# Antibody Fv against a *Novosphingobium colocasiae* antibiotic biosynthesis monooxygenase: a walk through the substitutions

Target (antibiotic biosynthesis monooxygenase, possibly one domain of it): MIVVAGQFRFPAENLELARAAMAAVIAGSRAEEGCLRYAFSQDVQDPCVFHVSEVWTDRPAFDAHMTQPHFADWRASAGSLGLHDRDATIYEAEAVQTL

Starting binder (heavy and light variable domains): VH: EVQLQESGPSLVKPSQTLSLTCSVTGDSIKSHEWSWIRKFPGNKLEYMGYIKYNGWKYYHPSLKSRISITRDTSKNQYYLQLNSVTTEDTATYYCARLASAYWGQGTSVTVSS VL: DIVLTQSPATLSVTPGDSVSLSCRASQSVGSALHWYQQKSHESPRLLIKYASYSLSGIPSRFSGSGSGTDFTLSINSVETEDFGMYFCQQGSGDTSTFGGGTKLEIK

This is the structural model for those sequences.
């Protein structure tokens, strides 16, 4: 499995538009074959910080995600809305236990 | 090894509900995406819908008023119900995990008076 | 719905020939395009996933290429066991769709 974990920020003045852009890429990504989890979560202590959680069945599924029109739209919107301080890591992992 | 097996009636009368079961072994249906596909006479494949790992469902628009896909995670099974069938619903029905290429053997269903 | 158009509908060849099967999508699917083989009375068999990734146990004579809207399945030196139906399938969104198929038959 491929796991993506990390965070990014948006400027406070752009949060409303950023929420709309995030909702759109989340909806498109969750509909992809091979997507097991896709979420952006707002930090409870800093409303400008969003945590990333993604799980993909394998590397080809993750690579295909990056070729989708909804992902390209997200990159363009995120750039114009001032996404910064992106810190995310891609892991190759296996599930150890389901709780 | 992941295995899928369809079960259900081979003959259904028009206007009745077609009910099929897919039994899954070698994996949990709480993971991945689990689909129903049918093959019509004439070798046409139709994607009917799915149920995802998180319980999210999709139904093909042409079937949306008649179709239901459900699961029982305790039995590791998922189900197809197709209401108000007609002779045009005569097909071979497959359950599948498409992203990982596991398919059942298929079950032939005839809708006839 | 994303429509997948496969061509040709039928391809008649002699064993040993090399062939290409086409799948065109009505809108971009990125690399989320898969190729299946189906022989009479069998379940579909996945040959190539995500445009170009071969599954374990698939003969090396099968290969896939393309992205966006235009995709090709290539078979180098067709063998008698290769005759049957070939379908493309896209998984780029909440509607998965299949192409109409290409029948590969002996000339």
């Amino acid at each position: 499995m491929i796991v993506v974990a990390g965070q990014f920020r948006f400027p406070a003045e752009n949060l409303e538009l950023a929420r709309a852009a995030m909702a759109a890429v989340i909806a498109g990504s969750r509909a992809e074959e091979g997507c097991l989890r896709y979420a952006f979560s707002q930090d409870v202590q800093d409303p400008c910080v969003f945590h990333v959680s993604e799980v993909w069945t394998d590397r080809p599924a993750f690579d295909a995600h990056m070729t989708q029109p909804h992902f390209a739209d997200w990159r363009a919107s995120a750039g114009s809305l001032g996404l910064h301080d992106r810190d995310a890591t891609i892991y190759e992992a296996e599930a150890v236990q389901t709780l | 090894e992941v295995q899928l097996q369809e079960s259900g009636p081979s003959l259904v009368k028009p206007s009745q509900t077609l009910s099929l079961t897919c039994s899954v072994t070698g994996d949990s249906i709480k993971s991945h995406e689990w689909s129903w596909i049918r093959k019509f006479p004439g070798n046409k494949l139709e994607y009917m819908g799915y149920i995802k790992y998180n319980g999210w469902k999709y139904y093909h628009p042409s079937l949306k008023s008649r179709i239901s896909i459900t699961r029982d995670t305790s039995k590791n099974q998922y189900y197809l119900q197709l209401n108000s069938v007609t002779t045009e619903d005569t097909a071979t029905y497959y359950c599948a995990r498409l992203a990982s290429a596991y398919w059942g053997q298929g079950t032939s269903v005839t809708v006839s008076s | 719905d994303i429509v997948l158009t496969q061509s040709p509908a039928t391809l008649s060849v002699t064993p040993g020939d090399s062939v290409s099967l086409s799948c065109r999508a009505s809108q971009s699917v990125g690399s989320a395009l898969h190729w299946y083989q189906q022989k009479s009375h069998e379940s579909p068999r996945l040959l190539i996933k995500y445009a170009s990734y071969s599954l374990s146990g698939i003969p090396s004579r099968f290969s896939g290429s393309g992205s966006g809207t235009d995709f090709t399945l290539s078979i180098n030196s067709v063998e008698t066991e290769d005759f049957g139906m070939y379908f493309c399938q896209q998984g780029s969104g909440d509607t998965s769709t299949f192409g109409g198929g290409t029948k590969l038959e002996i000339k």

Everything here, structures and outcomes alike, is computer prediction; no assay stands behind any of it. Residues are numbered sequentially along each chain, not by an antibody scheme.

The site combines several kinds of surface. The target offers an acidic loop (E32, E33) beside R30, a strand with L36 and R37, a helix face made of P60, A61 and A64, and a polar patch at T67 and Q68, with D58 nearby.

In the starting model, the heavy chain covers the loop and strand. Its K52 side chain hydrogen-bonds to the backbone of the target's R30 and E32, Y53 packs on L36 and R37, and heavy-chain E33 lies close to the target's own E33. The light chain takes the helix: Y50 and Y53 pack there, K49 forms a salt bridge with D58, and Q89 and G91 hydrogen-bond to E33.

Each round changes the parent, meaning the best design so far.

## 1. Heavy-chain H32->I + Y53->F, light-chain S92->E

Against the target, heavy-chain H32->I + Y53->F with light-chain S92->E makes for a far worse binder, by prediction. The parent stays as it was.

In the parent, heavy-chain Y53 packs on the target's L36 and R37, and its side chain hydrogen-bonds to their backbone. Heavy-chain H32 lies loosely near L36 and T57, and light-chain S92 is at the edge of Q68. With all three changed, the model finds no placement it can trust. Phenylalanine lacks the hydroxyl needed for Y53's hydrogen bonds, which may contribute, but the three substitutions can't be separated.

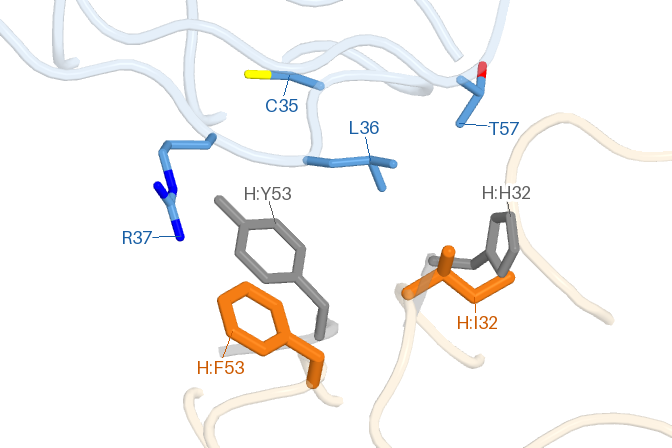
Heavy-chain Y53->F and H32->I near the target's C35, L36, R37 and T57, with the variant laid onto the earlier pose; old side chains are gray, new ones orange and target residues blue. Throughout, dashed lines are the polar contacts of just the one model drawn; a bond that most other predictions lack is treated as absent in the text.

## 2. Light-chain S31->T

Light-chain S31->T is expected to raise affinity for the target, a plain predicted gain. T31 joins the parent.

This residue is in the first light-chain loop, where its backbone hydrogen-bonds to the target's T67. That bond is the same before and after. Elsewhere, heavy-chain Y53 loses its hydrogen bond to the backbone of R37, so the listed contacts don't account for the gain. Threonine does add a methyl group while staying polar, and a little extra nonpolar contact is a possible reason.

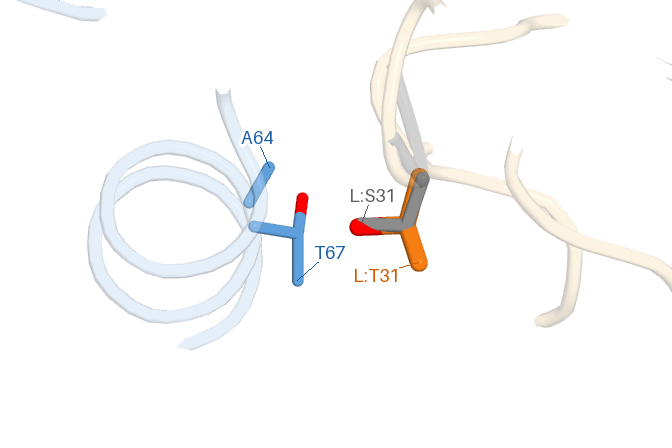
Light-chain S31->T beside the target's A64 and T67.

## 3. Heavy-chain Y50->H, light-chain T31->D + S96->T

Comment attached to heavy-chain Y50->H with light-chain T31->D + S96->T: seems to hurt binding badly, in the prediction. The parent keeps its place.

Before the change, heavy-chain Y50 hydrogen-bonds to the backbone of the target's A31, light-chain T31 uses its backbone to reach T67, and light-chain S96 hydrogen-bonds to E33. Afterwards the binder is modelled in a different position. H50 and T96 have no steady partner, while D31 forms a salt bridge with the target's R75. Aspartate's new negative charge may favor that alternative, though the other two substitutions could be just as responsible.

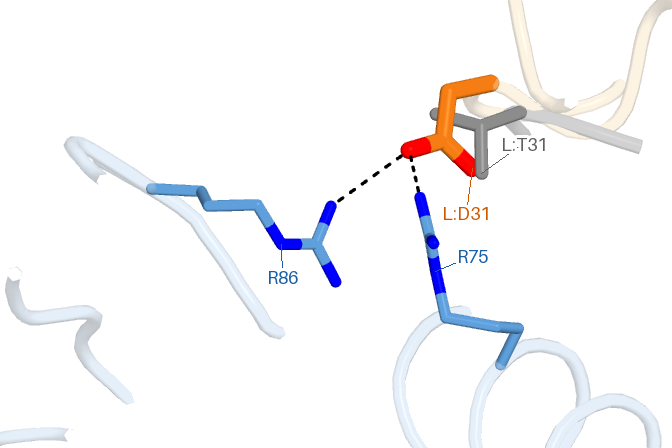
Light-chain T31->D with the target's R75 and R86, the old binder laid onto the new pose.

## 4. Heavy-chain Y53->I, light-chain T31->R + G93->D

The way I see it, heavy-chain Y53->I with light-chain T31->R + G93->D is a large predicted loss for binding. Nothing carries forward.

The parent's heavy-chain Y53 packs on the target's L36 and R37 and hydrogen-bonds to the backbone of L36. Light-chain T31 holds T67 through its backbone, and light-chain G93 sits at the margin of A31 and E32. The variant has no reliable modelled placement. Isoleucine can still offer a greasy surface but can't make tyrosine's hydrogen bond, and G93->D brings a negative charge near acidic E32. Either could matter; the round doesn't say which.

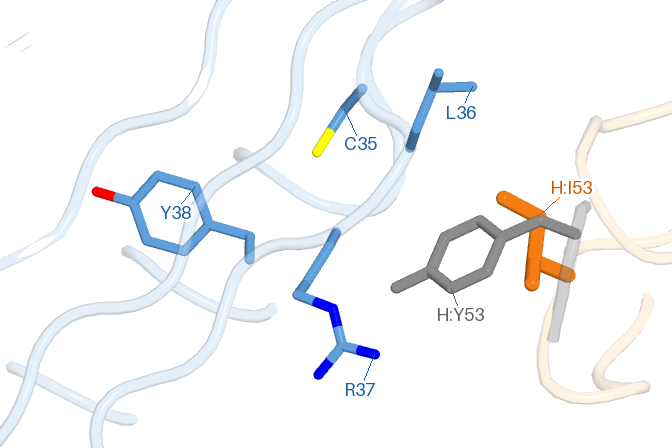
Heavy-chain Y53->I near the target's C35, L36, R37 and Y38, with the variant laid onto the earlier pose.

## 5. Heavy-chain Y50->L, light-chain Y53->M + S92->E

The variant with heavy-chain Y50->L and light-chain Y53->M + S92->E looks like a far worse binder than the parent, as modelled. The parent is kept.

Here heavy-chain Y50 hydrogen-bonds to the backbone of the target's A31, light-chain Y53 packs on P60, and light-chain S92 hydrogen-bonds to Q68. None of these contacts can be confirmed in the variant, because its predicted placement is unreliable. One plausible problem is the glutamate, which adds negative charge to a loop that already works close to the target's E33. The two lost tyrosines are equally open to suspicion.

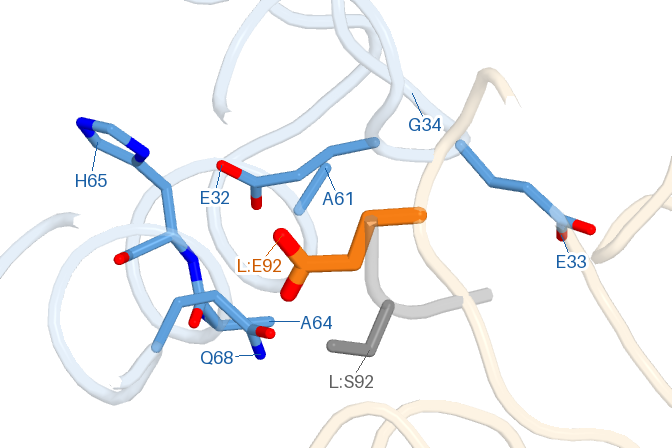
Light-chain S92->E near the target's E32, E33, G34, A61, A64, H65 and Q68, with the variant laid onto the earlier pose.

## 6. Heavy-chain Y58->W + L98->R, light-chain Y50->S

Against the target, heavy-chain Y58->W + L98->R with light-chain Y50->S makes for a much worse binder in the model. The parent is unchanged.

Heavy-chain Y58 packs on the target's A31, and heavy-chain L98 packs on E33. Light-chain Y50 does more: it lies over P60, A61 and A64, and its side chain hydrogen-bonds to the backbone of E33. The variant yields no dependable complex. Serine is far smaller than tyrosine and probably can't cover that helix face, but the two heavy-chain substitutions share the blame.

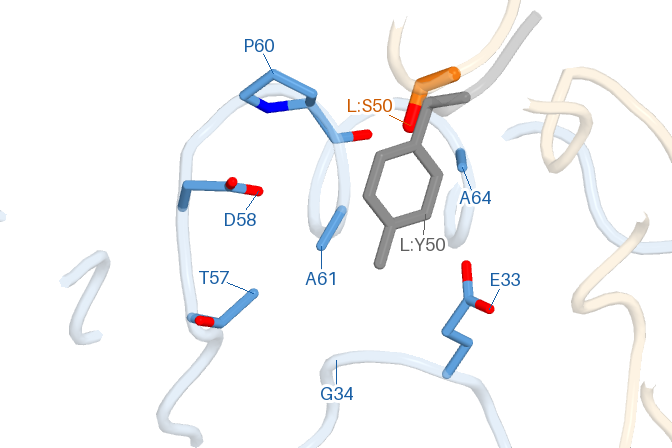
Light-chain Y50->S near the target's E33, G34, T57, D58, P60, A61 and A64.

## 7. Heavy-chain K52->H

Heavy-chain K52->H is expected to lower affinity for the target, and by a large margin. K52 stays.

This is a single substitution, so the predicted loss belongs to it alone. In the parent, the K52 side chain hydrogen-bonds to the backbone of the target's R30, E32 and C35 and packs on R30 and A31. With histidine, the model can't settle on a binding position. Histidine is shorter and usually carries less positive charge, so it likely makes a poor stand-in beside this acidic loop.

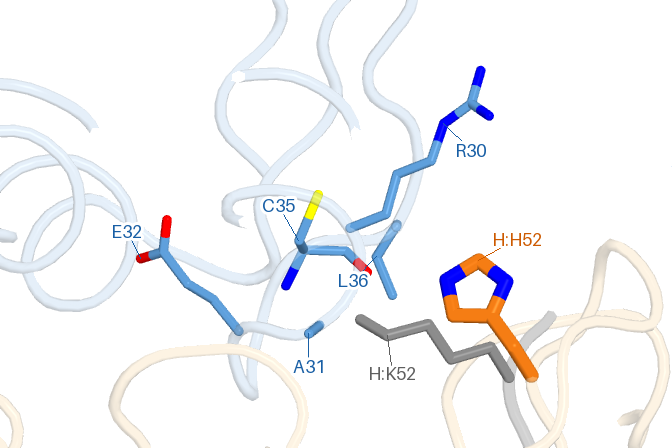
Heavy-chain K52->H near the target's R30, A31, E32, C35 and L36, with the variant laid onto the earlier pose.

## 8. Light-chain S28->L + Y50->R + S96->M

Comment attached to light-chain S28->L + Y50->R + S96->M: seems to hurt binding severely, according to the prediction. The parent stands.

Light-chain S28 is only at the fringe of the target's P69. Y50 covers P60, A61 and A64 and reaches the backbone of E33, while S96 hydrogen-bonds to E33. The modelled complex loses its definition once all three change. Arginine has no aromatic ring to lay on the helix, and methionine can't replace serine's hydrogen bond. Those are reasonable suspects, not separate verdicts.

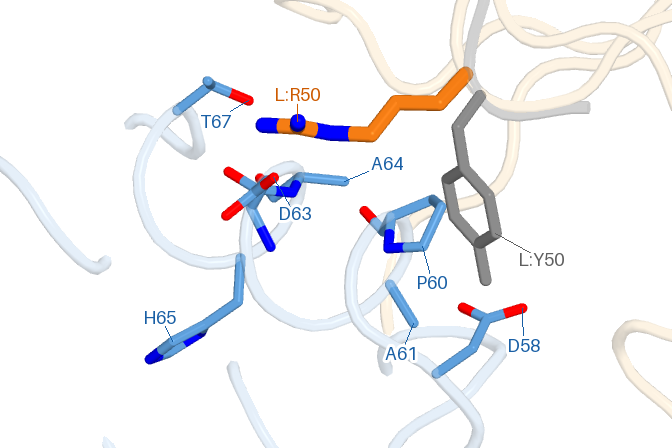
Light-chain Y50->R near the target's D58, P60, A61, D63, A64, H65 and T67, with the variant laid onto the earlier pose.

## 9. Heavy-chain S31->V, light-chain S28->R + Y53->R

The way I see it, heavy-chain S31->V with light-chain S28->R + Y53->R is a heavy loss for binding, at least as predicted. The parent carries on.

Two of these positions do little in the parent: heavy-chain S31 is near the target's L36, and light-chain S28 is near P69. Light-chain Y53 has the firmer contact, packing on P60. The variant's placement can't be trusted. Swapping an aromatic side chain for a charged one against a proline looks unfavorable, although the round doesn't isolate that change.

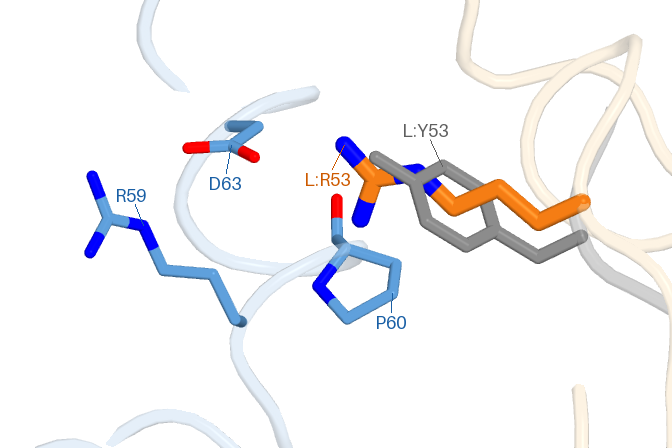
Light-chain Y53->R near the target's R59, P60 and D63, with the variant laid onto the earlier pose.

## 10. Light-chain K49->Y + S92->P + D94->N

The light-chain K49->Y + S92->P + D94->N variant looks like a far worse binder than the parent in the computed ranking. None of the three is kept.

Light-chain K49 forms a salt bridge with the target's D58, S92 hydrogen-bonds to Q68, and D94 lies loosely by A31. After the substitutions, no trustworthy complex emerges. Tyrosine has no positive charge to pair with D58, and proline's side chain can't hydrogen-bond, so two polar anchors are probably lost together. Their separate weights remain unknown.

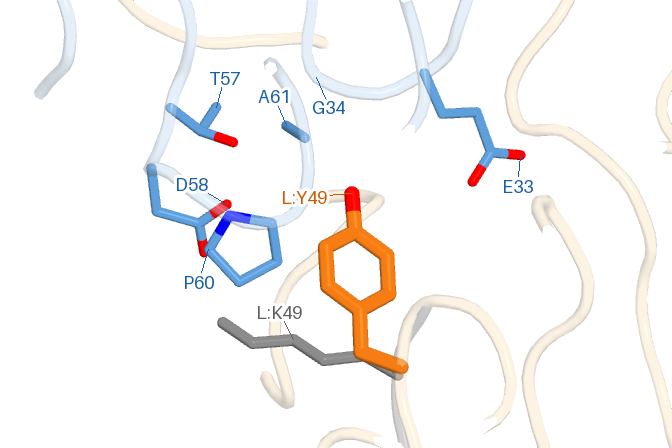
Light-chain K49->Y near the target's E33, G34, T57, D58, P60 and A61, with the variant laid onto the earlier pose.

## 11. Heavy-chain E33->K

Against the target, heavy-chain E33->K makes for a better binder, by prediction. K33 is carried forward beside light-chain T31.

Before the swap, heavy-chain E33 packs on the target's E33 and hydrogen-bonds to the backbone of G34. The new lysine side chain hydrogen-bonds to the backbone of R30 and E32 instead. Heavy-chain A99 now packs on the target's E33 and light-chain D94 on A31, while heavy-chain Y50 and K52 give up some contacts. The likeliest reason is charge: a positive side chain replaces a negative one next to an acidic loop.

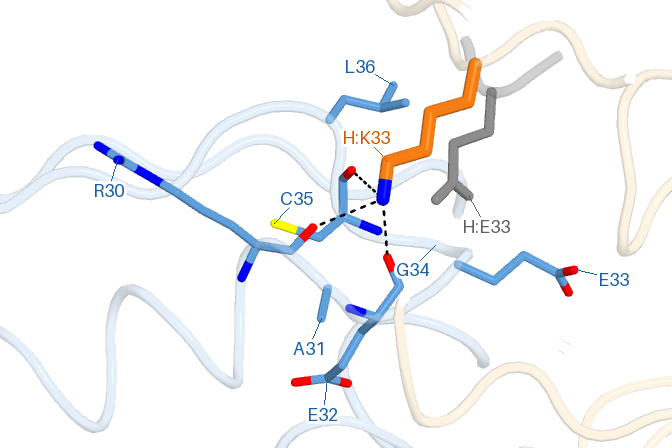
Heavy-chain E33->K near the target's R30, A31, E32, E33, G34, C35 and L36.

## 12. Heavy-chain Y53->K

Heavy-chain Y53->K is expected to leave affinity for the target about where it was. With no predicted gain, Y53 remains in the parent.

Both side chains hydrogen-bond to the backbone of the target's L36. Tyrosine also packs on L36; lysine doesn't, and it brings a positive charge close to R37. Keeping the hydrogen bond may offset those costs. That would also fit the failures of the groups containing phenylalanine and isoleucine, neither of which can make it, though those groups held other substitutions too.

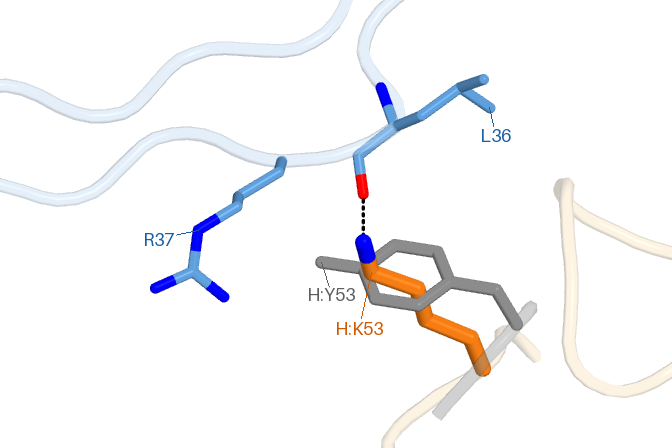
Heavy-chain Y53->K beside the target's L36 and R37.

## 13. Light-chain A32->G + Y50->L + Y53->F

Comment attached to light-chain A32->G + Y50->L + Y53->F: seems to hurt binding a great deal, as modelled. The parent holds.

Light-chain A32 makes only slight contact with the target's A64 and Q68. Y50 packs on P60, A61 and A64, and Y53 packs on P60. No credible placement survives the combined change. Leucine is nonpolar but lacks tyrosine's ring and hydroxyl, so grease alone may not be enough at light-chain position 50. The substitutions at 32 and 53 keep that from being a firm conclusion.

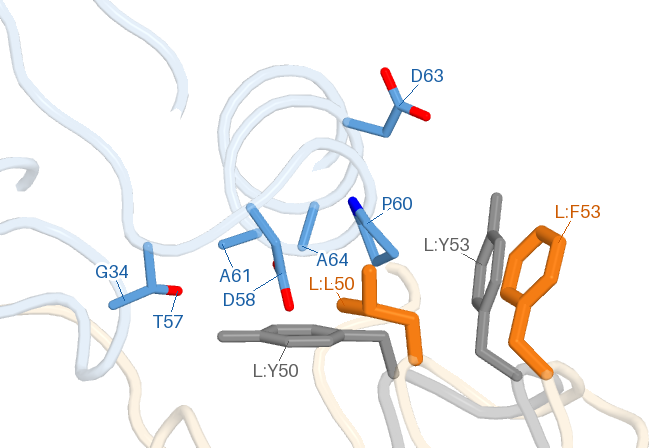
Light-chain Y50->L and Y53->F near the target's G34, T57, D58, P60, A61, D63 and A64, with the variant laid onto the earlier pose.

## 14. Light-chain Y50->H

The way I see it, light-chain Y50->H is a large loss for binding in the prediction. Y50 stays.

This round tests the position alone. Surprisingly, histidine is modelled packing on the same target residues as tyrosine: P60, A61 and A64. The listed contacts therefore don't explain the size of the drop. Histidine is smaller and more polar, which may make it a poorer cover for this mostly nonpolar patch.

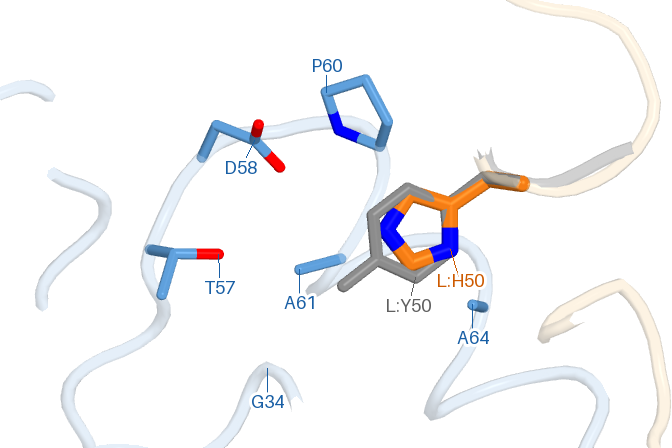
Light-chain Y50->H near the target's G34, T57, D58, P60, A61 and A64.

## 15. Heavy-chain H32->Y, light-chain G93->A + D94->V

The variant with heavy-chain H32->Y and light-chain G93->A + D94->V looks like a better binder than the parent, by prediction. All three substitutions are carried forward.

Heavy-chain H32 packs only on the target's L36, whereas Y32 packs on M1, L36 and T57. Light-chain A93 remains at the edge of A31, as G93 was. V94 still packs on A31 but loses D94's backbone-to-backbone hydrogen bond with it, and heavy-chain K33 loses its bond to the R30 backbone. The larger aromatic surface of Y32 is a sensible candidate for the gain, but the credit belongs to the group.

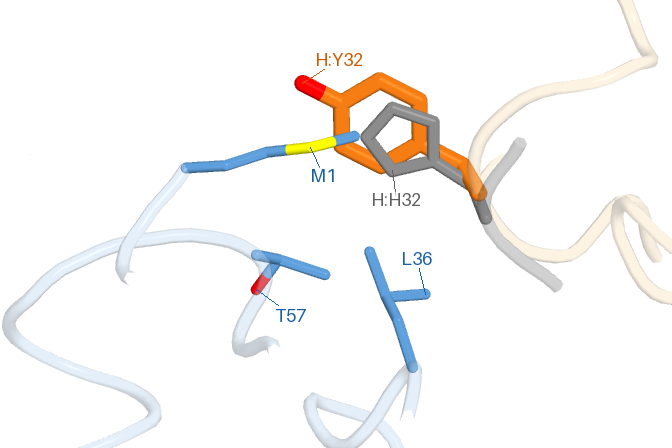
Heavy-chain H32->Y near the target's M1, L36 and T57.

## 16. Heavy-chain K30->R

Heavy-chain K30->R is expected to leave affinity for the target essentially intact. The parent keeps K30.

Lysine packs on the target's T98. Arginine does the same and adds a hydrogen bond to the backbone of L99, yet the prediction shows no clear benefit. Both side chains are long and positively charged, so the exchange is probably too conservative to matter much here.

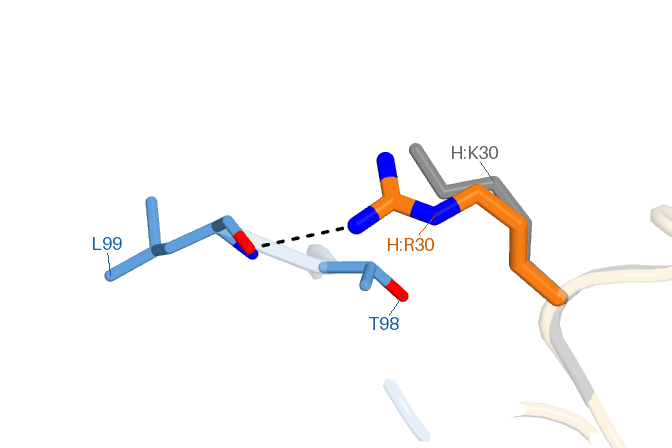
Heavy-chain K30->R beside the target's T98 and L99.

## 17. Light-chain G30->D + K49->Y + S92->H

Against the target, light-chain G30->D + K49->Y + S92->H makes for a far worse binder, as computed. The parent is retained.

Light-chain G30 skirts the target's T67 and Q68, K49 pairs with D58, and S92 hydrogen-bonds to Q68. The variant gives no reliable complex. Losing the positive charge opposite D58 is again a plausible cause, and K49->Y has now appeared in two failing groups. It has not been tried alone, so the doubt stays.

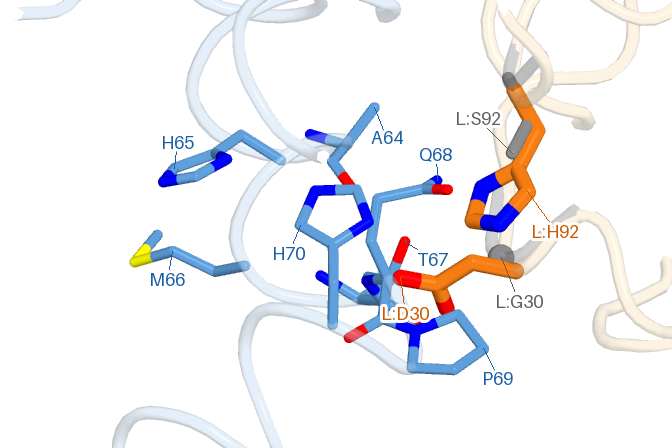
Light-chain S92->H and G30->D near the target's A64, H65, M66, T67, Q68, P69 and H70, with the variant laid onto the earlier pose.

## 18. Light-chain G91->Y

Light-chain G91->Y is expected to lower affinity for the target sharply. G91 stays.

In the parent, G91 forms a backbone-to-backbone hydrogen bond with the target's E33. Tyrosine packs on E32 and E33 instead, but that bond disappears, along with the one from light-chain Q89 to E33. The added bulk probably disturbs a close backbone contact, and the new packing doesn't make up for it in the model.

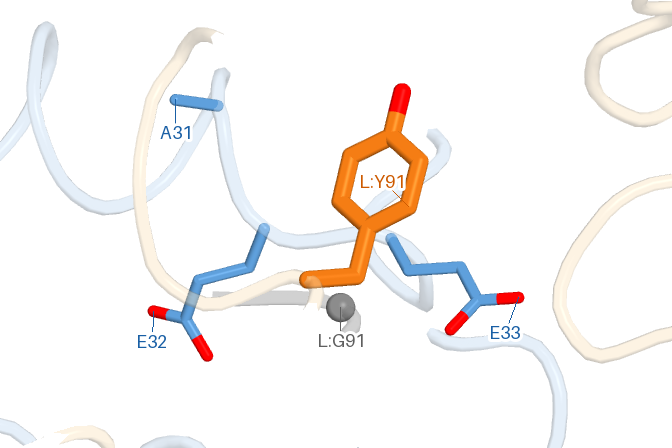
Light-chain G91->Y near the target's A31, E32 and E33.

## The overall best

The best design is the one from round 15. It carries heavy-chain H32->Y + E33->K and light-chain S31->T + G93->A + D94->V, and it is predicted to bind far better than the starting design.

Final binder: VH: EVQLQESGPSLVKPSQTLSLTCSVTGDSIKSYKWSWIRKFPGNKLEYMGYIKYNGWKYYHPSLKSRISITRDTSKNQYYLQLNSVTTEDTATYYCARLASAYWGQGTSVTVSS VL: DIVLTQSPATLSVTPGDSVSLSCRASQSVGTALHWYQQKSHESPRLLIKYASYSLSGIPSRFSGSGSGTDFTLSINSVETEDFGMYFCQQGSAVTSTFGGGTKLEIK

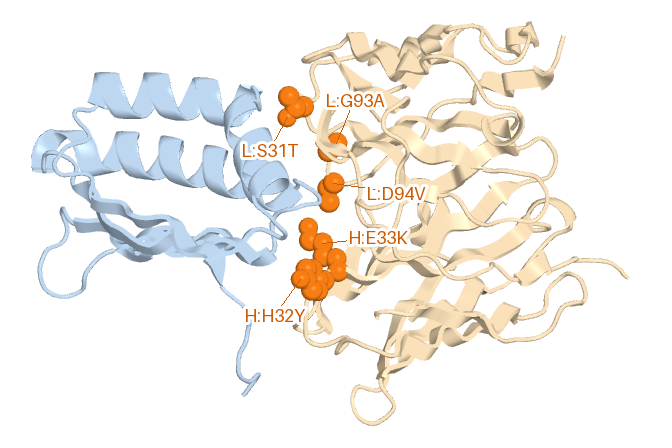
The whole final complex, with the target in pale blue, the binder in pale orange and the side chains that differ from the start as orange spheres.

## What this target wants from a binder

The predictions favor positive charge facing the acidic loop. Heavy-chain position 33 gains from lysine over glutamate, and K52 fares far better than histidine; both results come from single substitutions. Light-chain K49, opposite the target's D58, also looks worth keeping, though its replacement was only tested in groups.

Over P60, A61 and A64, they favor tyrosine at light-chain position 50. Histidine alone is much worse, and the groups with serine, arginine or leucine fail too. Light-chain Y53 is probably best left aromatic with its hydroxyl, but no round isolates it.

Near L36, heavy-chain position 53 seems to need a side chain that can hydrogen-bond to the backbone: tyrosine and lysine come out about equal. A tyrosine at heavy-chain 32 belongs to a winning group, so it is promising rather than proven. Heavy-chain position 30 accepts lysine or arginine.

In the light-chain loops, threonine at 31 is favored over serine, while aspartate and arginine there appear only in failing groups. G91 should stay small to protect its backbone bond with E33. At S92, which hydrogen-bonds to Q68, glutamate, proline and histidine all sit in failing groups, so a small polar residue is the cautious choice.

What the predictions advise against is added negative charge near E32 and E33, bulk at light-chain 91, and changing several anchor residues at once.